# Side-chain swaps in a minibinder against an Entamoeba small heat shock protein

The target was the putative small heat shock protein C4 of Entamoeba, possibly a single domain of it.

Target sequence: MHSQALLRPTPFNPFIQQQRNQKIFVDGKGTGHWAPEIWEPPCELLEADHIYLLKLEVPGIDKKTLSVKYANNWVVITGTRQIEGKIEFTEFLYGTFRREIPLPTDVDGEKIKAKYQDGILAVVIPKKSPMGWVKVDIN

Starting binder sequence: SSREYFLIVVVEKDKDGKVTKISADFLNENGNLIPGGTFDSVEEARQKALDFIKKEYPGKKITIKETSDEVINEDGETVIKYEFDFTVDLN

Predicted structure:
């Protein structure tokens, strides 16, 4: 077992001993904190006929902090989960999260929509219409 | 508070303007709620989505916003995409 110095700035939780040996993220204070400075929520990408559905499990996020940005076939998602009281122990990650998701080339990035409900951020990513030709008149 | 659903309906037409296929995806945060079939009309697809929502939220007010756009594909065939945003008012 590594040092009793905690892997995160949260109270010690005896039920998370497997996580004690995970990567230590140092935030520039040099104290060897276990918790990541920026955490990564679980996500999945589903494909339907005309859309991709990207889902992030992010319960307890302040909706006002959620940001979904698209550029160059990437979606970047950020948000913040804040501690709201005196914590005795926790298995949650707190602070800022970030996910960067590469998308297939057939997405219509200008039509991406997102909603946050019941702890799930759902990002609806329409596919481009089939490759189109524009009829050009010859004068 | 509210609940939101999203429906995309895609109409494919041949070069003569005849509809050849109508397909749709109907979604909430849990995934596609009408697995990938074809439909006889945009109205059928929209009504099935609406019927699903009414069963889930009987007696609730439902607002529907519709947009569409049209594109010609590489073979001169037309594709029309209808997007329906359903908002269920839980108040």
């Amino acid at each position: 077992m590594h040092s009793q110095a905690l892997l995160r700035p949260t109270p010690f939780n005896p039920f998370i001993q497997q996580q004690r040996n995970q990567k230590i993220f140092v935030d520039g204070k040099g104290t060897g904190h276990w918790a990541p400075e920026i955490w990564e929520p679980p996500c999945e990408l589903l494909e339907a006929d005309h859309i991709y559905l990207l889902k992030l499990e992010v319960p307890g996020i302040d909706k006002k902090t959620l940001s979904v940005k698209y550029a160059n076939n990437w979606v970047v998602i950020t948000g913040t989960r804040q501690i709201e009281g005196k914590i005795e122990f926790t298995e949650f990650l707190y602070g800022t999260f970030r996910r960067e998701i590469p998308l297939p080339t057939d997405v219509d990035g200008e039509k991406i929509k997102a909603k946050y409900q019941d702890g799930i951020l759902a990002v609806v990513i329409p596919k481009k219409s089939p490759m189109g030709w524009v009829k050009v008149d010859i004068n | 508070s509210s609940r939101e659903y999203f429906l995309i309906v895609v109409v494919e037409k041949d070069k003569d303007g005849k509809v050849t296929k109508i397909s749709a995806d109907f979604l909430n945060e849990n995934g596609n709620l009408i697995p990938g079939g074809t439909f006889d009309s945009v109205e059928e697809a929209r009504q099935k989505a609406l019927d699903f929502i009414k069963k889930e939220y009987p007696g609730k007010k439902i607002t529907i916003k519709e947009t569409s756009d049209e594109v010609i594909n590489e073979d001169g065939e037309t594709v029309i995409k209808y997007e329906f945003d359903f908002t269920v008012d839980l108040n």

All structures and outcomes described here are computed predictions, and none was measured experimentally.

## 1. Phe6Gly and Asn32Arg

When Phe6Gly and Asn32Arg were made in the starting binder, predicted binding went down. Phe6, on the binder's first strand, had rested against target Lys113 and Val124, whereas the binder's loop residue Asn32 only grazed target Ala48. The variant could not be placed reliably on the target. Loss of the aromatic ring was the likelier cause, and the starting design was kept.

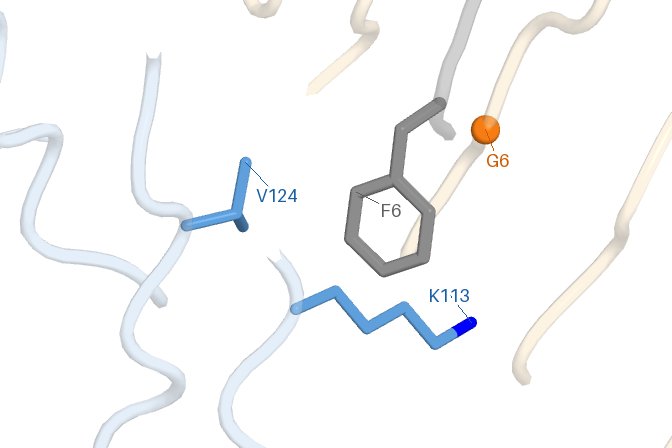
Phe6Gly beside target Lys113 and Val124, with the old side chain in gray, the new residue in orange and target residues in blue. Throughout, dashed lines are the polar contacts of just the one model drawn; the text goes by what most predictions agree on, which may be fewer bonds.

## 2. Asp25Met and Gly36Arg

Asp25Met with Gly36Arg appeared to leave modelled affinity far lower. Asp25, on the binder's second strand, had nestled against target residues Ala48 to Ile51, hydrogen-bonding to the backbone of Asp49 and His50. Binder Gly36, in a loop, had no lasting contact. No dependable complex emerged, perhaps because methionine cannot reproduce a carboxylate's hold on backbone amides. Neither swap was retained.

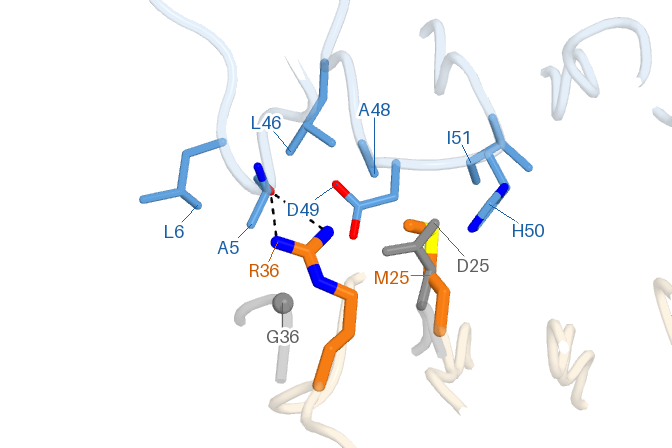
Asp25Met and Gly36Arg, with target residues including Ala48, Asp49, His50 and Ile51.

## 3. Ser2Phe and Asp25Thr

Ser2Phe and Asp25Thr, placed in the starting design, shifted predicted binding very unfavorably. Ser2, on the binder's first strand, had only brushed target Gln117, so suspicion fell again on position 25. Threonine can form hydrogen bonds, but it is shorter than aspartate and uncharged. The binding geometry became uncertain, and the pair was dropped.

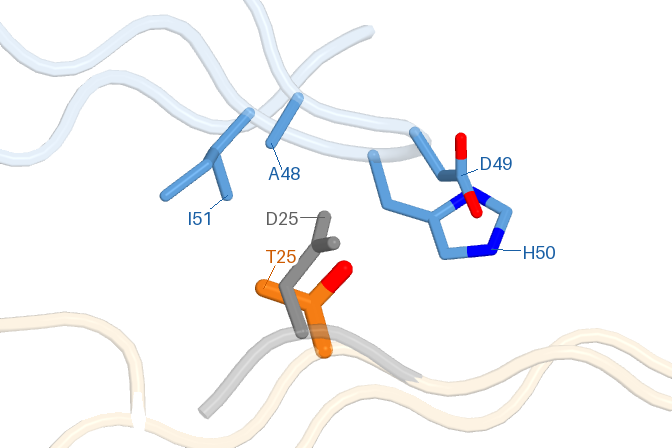
Asp25Thr beside target Ala48, Asp49, His50 and Ile51.

## 4. Phe6Thr and Val10Ile

With Phe6Thr and Val10Ile in the binder's first strand, computed binding fell sharply. Isoleucine added just a methylene where binder Val10 had met target His50, while threonine removed most of the surface that had covered target Lys113 and Val124. No trustworthy arrangement was found, but the result, like that with glycine, suggested a need for bulk at position 6. The starting design stood.

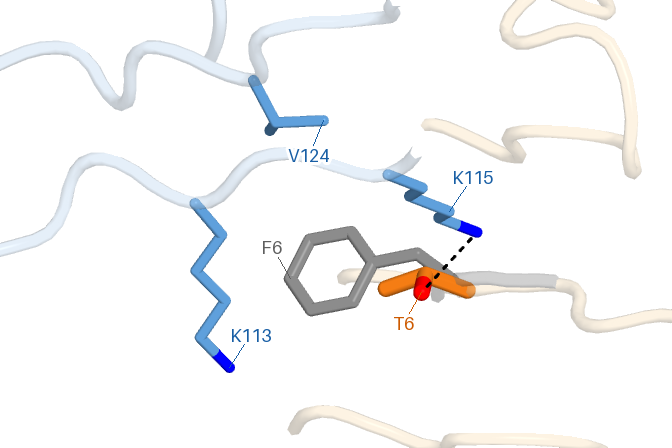
Phe6Thr with target Lys113, Lys115 and Val124.

## 5. Glu70Ile and Val79Ile

Glu70Ile and Val79Ile seemed to leave predicted affinity higher. Glu70, on the binder's third strand, had lacked a steady partner. Ile70 lay against target Val136 and Ile138 and formed a main-chain hydrogen bond with Val136. On the binder's fourth strand, Ile79 kept the contact with target Pro130 and also reached Trp133.

Nearby, binder Val71 gained contact with target Trp133 and Val134, and binder Asp69 formed a salt bridge with target Lys135. Isoleucine is nonpolar and favors strands, which probably helped the binder pair with the target's C-terminal tail. This variant became the best design so far.

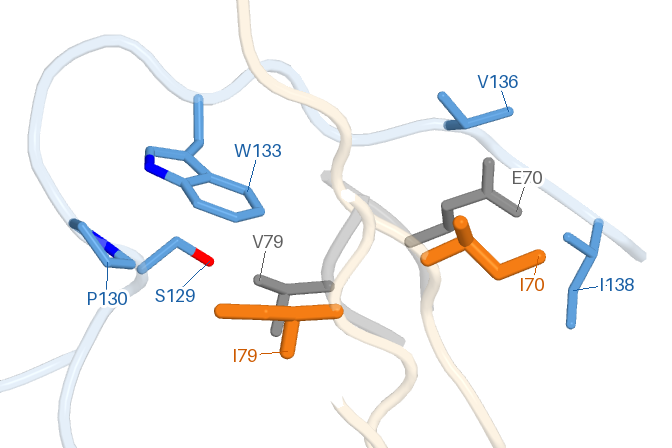
Glu70Ile and Val79Ile with target Ser129, Pro130, Trp133, Val136 and Ile138.

## 6. Glu29Asp and Ile72Val

Introduced into the best design so far, Glu29Asp and Ile72Val gave a large favorable shift in modelled binding. The binder's loop residue Glu29 had hydrogen-bonded to target Lys55 and Gln117, but sat near the like charge of Asp118. The shorter Asp29 gave up those bonds and escaped that repulsion while still touching Gln117. Binder Asn30 now engaged target Gln117 and Asp118, and binder Leu27 met target Leu53.

On the binder's third strand, Val72 preserved isoleucine's main-chain bond to target Val134 and its contact with Val136. A better-seated loop was thus the more visible explanation, although neither swap was tested alone. Both were carried forward.

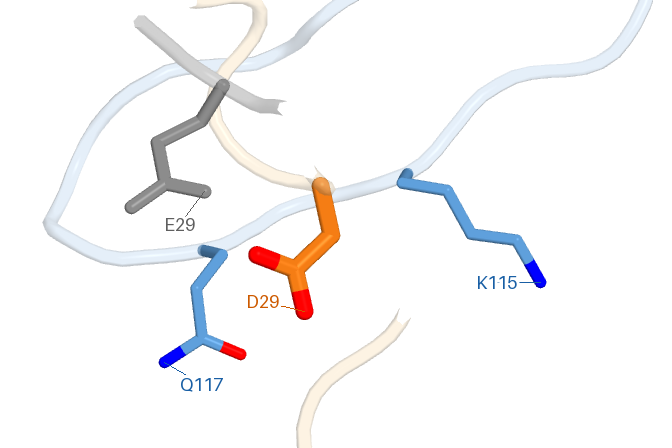
Glu29Asp near target Lys115 and Gln117, with the old binder laid onto the new pose.

## 7. Val10Tyr and Asn73Val

When Val10Tyr and Asn73Val were made, predicted binding dropped steeply. Binder Val10 had touched target His50, and Asn73, on the binder's third strand, had leaned on target Trp133. Tyrosine may have been too large, or branched valine ill-fitted beside the indole, but without a credible complex the cause stayed open. The variant was discarded.

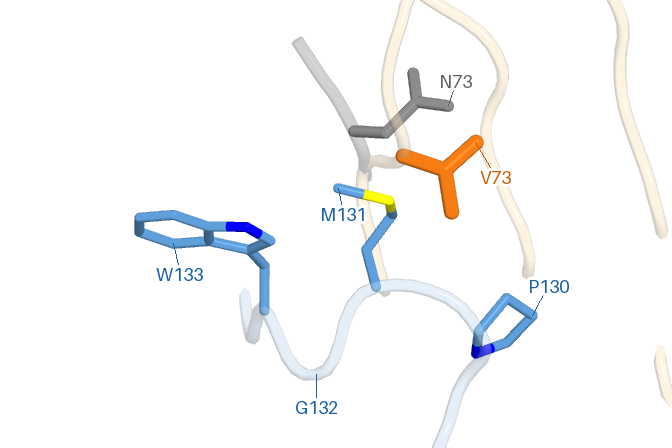
Asn73Val with target Pro130, Met131, Gly132 and Trp133.

## 8. Ala24Val and Asp25Thr

The second-strand swaps Ala24Val and Asp25Thr appeared to leave computed affinity lower. Binder Asp25 had been bonding to the backbone of target Asp49, His50 and Ile51, whereas Thr25 merely touched Ile51. Binder position 24 contributed little before or after. Farther off, binder Lys81 lost its bond to target Lys127, and binder Asn32 gained one to target Lys55. The lost backbone bonds probably weighed most, and neither swap was kept.

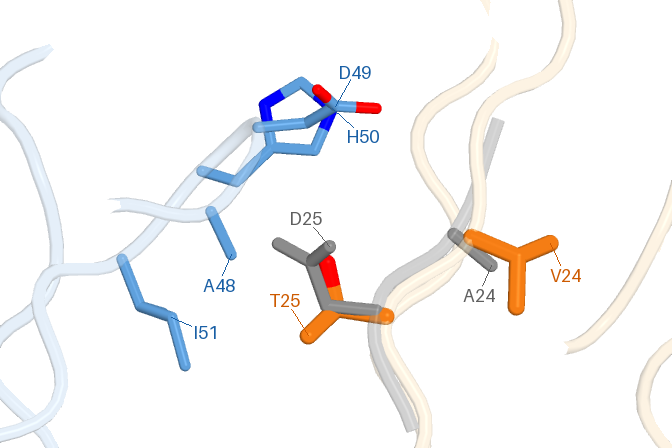
Asp25Thr and Ala24Val beside target Ala48, Asp49, His50 and Ile51.

## 9. Glu4Leu and Leu33Phe

Glu4Leu and Leu33Phe, placed in the best design so far, moved predicted binding strongly for the worse. On the binder's first strand, Leu4 still touched target Lys115 but could not replace glutamate's salt bridge. In the binder's loop, Leu33 had contacted target Ala48 and Leu53, while Phe33 reached only Ala48. Binder Asp29 and Asn30 also let go of target Gln117. Lost charge pairing or a displaced loop could have been responsible, and the pair was set aside.

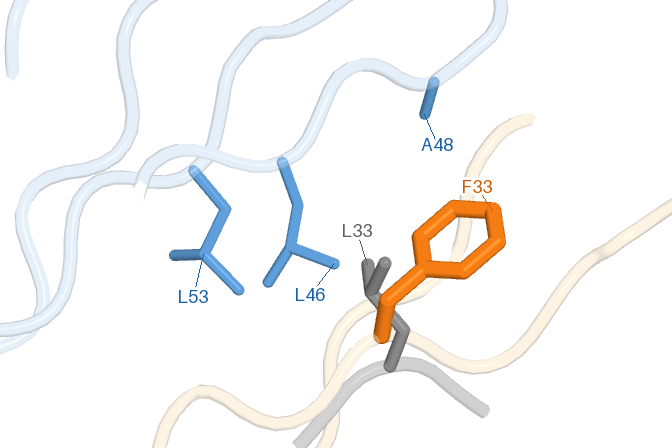
Leu33Phe with target Leu46, Ala48 and Leu53.

## 10. Asn30Lys and Asp69Glu

Once Asn30Lys and Asp69Glu were made, predicted binding went up. In the binder's loop, Lys30 gave up asparagine's contacts with target Gln117 and Asp118, only skimming the latter. On the binder's third strand, Glu69 kept the salt bridge to target Lys111, traded the one to Lys135 for packing, and approached the like charge of target Asp108.

These local changes did not readily explain the gain. It may have arisen elsewhere, since the backbones of binder Glu4 and Asp29 now bonded to target Gln117, and binder Ile8 met target Ile51. Both swaps were carried forward.

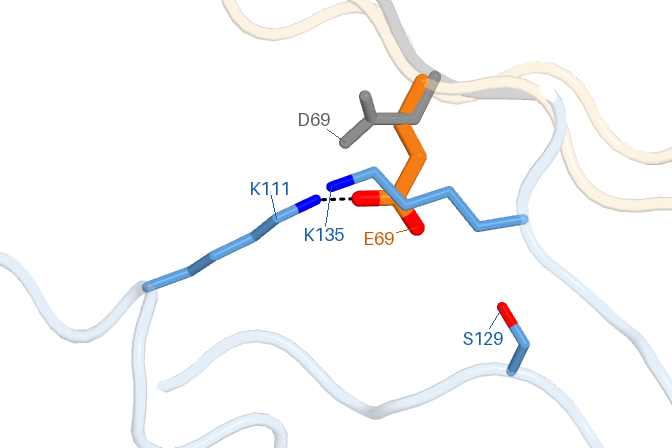
Asp69Glu with target Lys111, Ser129 and Lys135.

## 11. Ser23Lys and Asp25Ser

Ser23Lys with Asp25Ser seemed to leave modelled affinity much lower. On the binder's second strand, Lys23 exchanged serine's hydrogen bond to target His50 for a salt bridge with Asp49, while binder Ser25 scarcely reached the target loop. Complementing that loop's charge apparently could not make up for releasing its backbone. The variant was dropped.

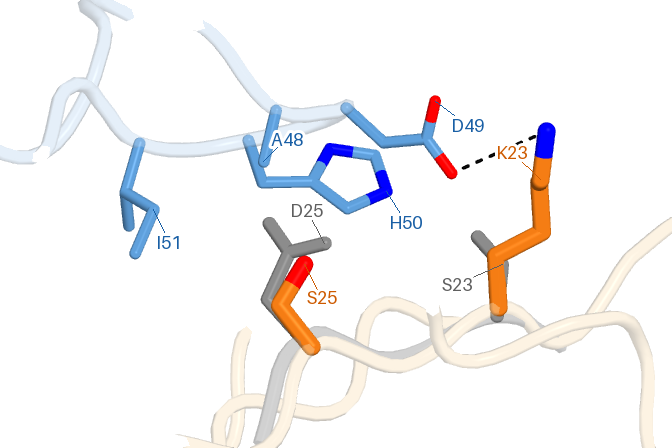
Asp25Ser and Ser23Lys beside target Ala48, Asp49, His50 and Ile51.

## 12. Val72Arg and Glu77Pro

In the best design so far, Val72Arg and Glu77Pro shifted computed binding unfavorably. Binder Arg72 lost valine's main-chain bond to target Val134 and its contact with Val136. Pro77, on the binder's fourth strand, lost glutamate's contact with target Trp133. Binder Ile70 also parted from target Val136, suggesting that the tail had peeled away. Either a long charged side chain or a strand-breaking proline could have done this, and neither was retained.

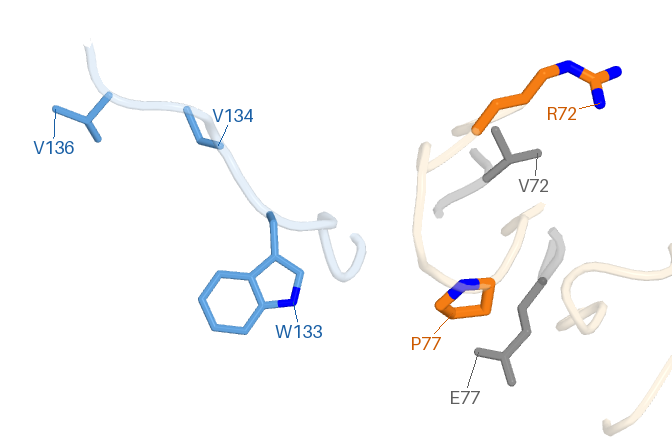
Val72Arg and Glu77Pro with target Trp133, Val134 and Val136.

## 13. Leu27Pro and Ile79Val

When Leu27Pro and Ile79Val were made, expected binding fell a long way. On the binder's second strand, Pro27 touched target Ile51 and Val124 as well as leucine's partner, Leu53. However, binder Val79 lost target Pro130, and binder Glu4 and Asp29 lost their backbone bonds to target Gln117. Proline lacks an amide hydrogen and may have distorted the sheet despite its added contacts. The pair was rejected.

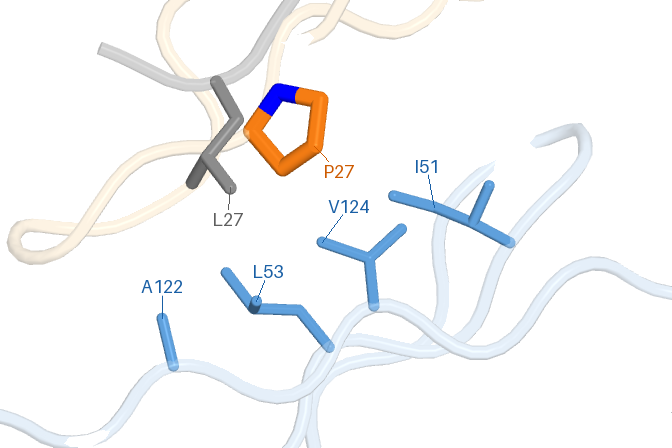
Leu27Pro with target Ile51, Leu53, Ala122 and Val124.

## 14. Asp25Tyr and Lys81Arg

Asp25Tyr and Lys81Arg appeared to leave predicted affinity far lower. Binder Tyr25 bonded to the backbone of target His50 but no longer to that of Asp49 or Ile51, and binder Ile8 and Ser23 lost their hold on this region. On the binder's fourth strand, Arg81 preserved the bond to target Lys127 and added contact with Pro126. The bulky tyrosine was therefore the likelier cause. Neither swap was kept.

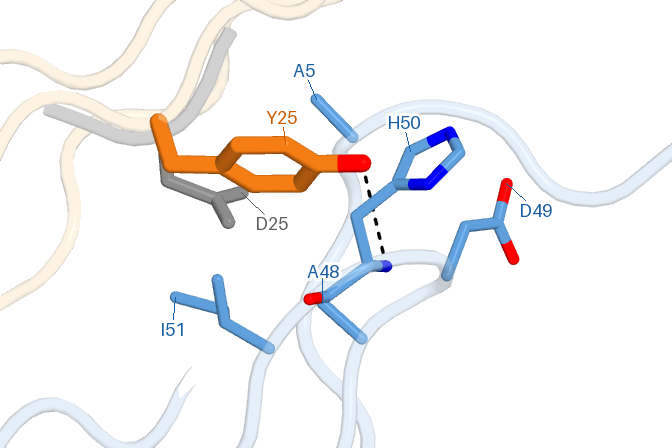
Asp25Tyr near target Ala48, Asp49, His50 and Ile51, with the old binder laid onto the new pose.

## 15. Arg3His and Glu69Asp

Arg3His and Glu69Asp, placed in the best design so far, produced a large unfavorable shift in modelled binding. On the binder's first strand, arginine's salt bridge with target Asp118 gave way to a histidine hydrogen bond with Gln117. Binder Asp69 again paired with target Lys111 and Lys135, but the contacts gained by binder Glu4, Ile8 and Asp29 in variant 10 disappeared. The reversion and the lost positive charge may both have contributed, and the variant was discarded.

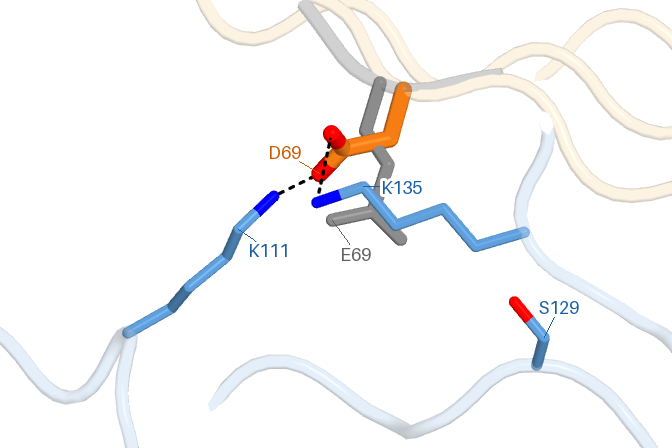
Glu69Asp with target Lys111, Ser129 and Lys135.

## 16. Glu4Met and Glu77Arg

With Glu4Met and Glu77Arg in the binder, predicted binding went down sharply. Binder Met4 bonded through its backbone to target Lys115 and Gln117 but, like leucine earlier, forfeited the salt bridge. Binder Arg77 lost target Trp133, and binder Ile70 separated from target Val136, as it had in the variant containing Pro77. Either site could have accounted for the decline, and neither swap was adopted.

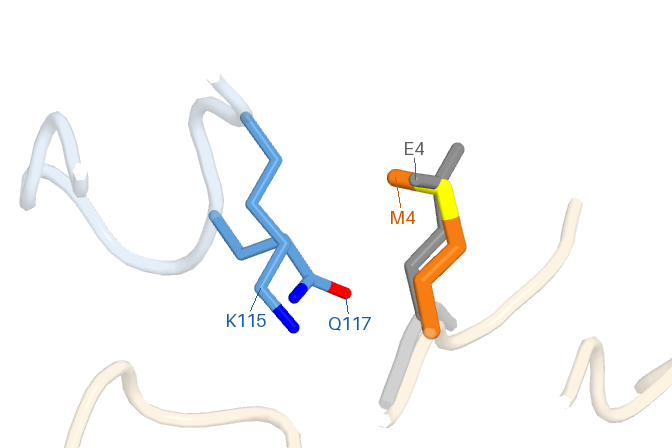
Glu4Met with target Lys115 and Gln117.

## The resulting design

The best design overall was variant 10, which carried Glu29Asp, Asn30Lys, Asp69Glu, Glu70Ile, Ile72Val and Val79Ile. It was predicted to bind far better than the starting design, with a confidently modelled interface.

Final binder sequence: SSREYFLIVVVEKDKDGKVTKISADFLNDKGNLIPGGTFDSVEEARQKALDFIKKEYPGKKITIKETSEIVVNEDGETIIKYEFDFTVDLN

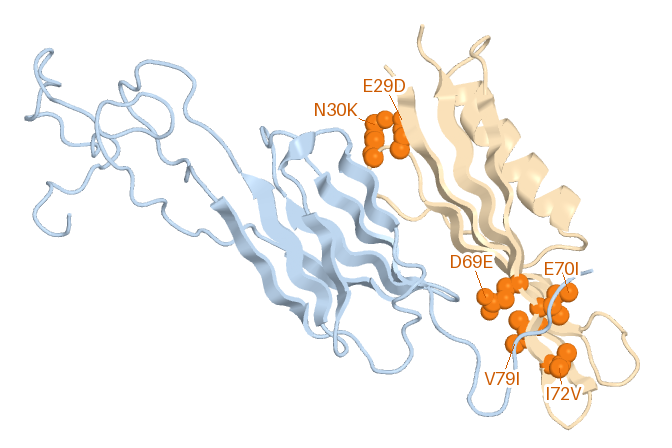
The whole final complex, with the target in pale blue, the binder in pale orange and side chains that differ from the start as orange spheres.

## What the target wants from a binder

Because swaps came in pairs, preferences at single positions remain inferences. The predictions favored aspartate at binder position 25, holding the backbone of target Asp49 to Ile51 despite the nearby like charge. Variants with methionine, threonine, serine or tyrosine there all fared worse. They also favored phenylalanine over small residues at binder position 6, against target Lys113 and Val124.

Along the target's tail, from Pro130 to Ile138, the models favored main-chain pairing supported by branched nonpolar residues: binder Ile70, Val71, Val72 and Ile79, with Asn73 and Glu77 left in place beside target Trp133. Among charged residues, they favored binder Arg3, Glu4 and Glu69 opposite target Asp118, Lys115 and Lys111, respectively, and the shorter acid at binder position 29, clear of target Asp118.

The predictions argued against proline in the binder's strands, arginine at positions 72 and 77, nonpolar replacements for Glu4 and, less certainly, aromatic rings at positions 10 and 33. New side-chain contacts generally did not compensate for lost hydrogen bonds to the target's backbone.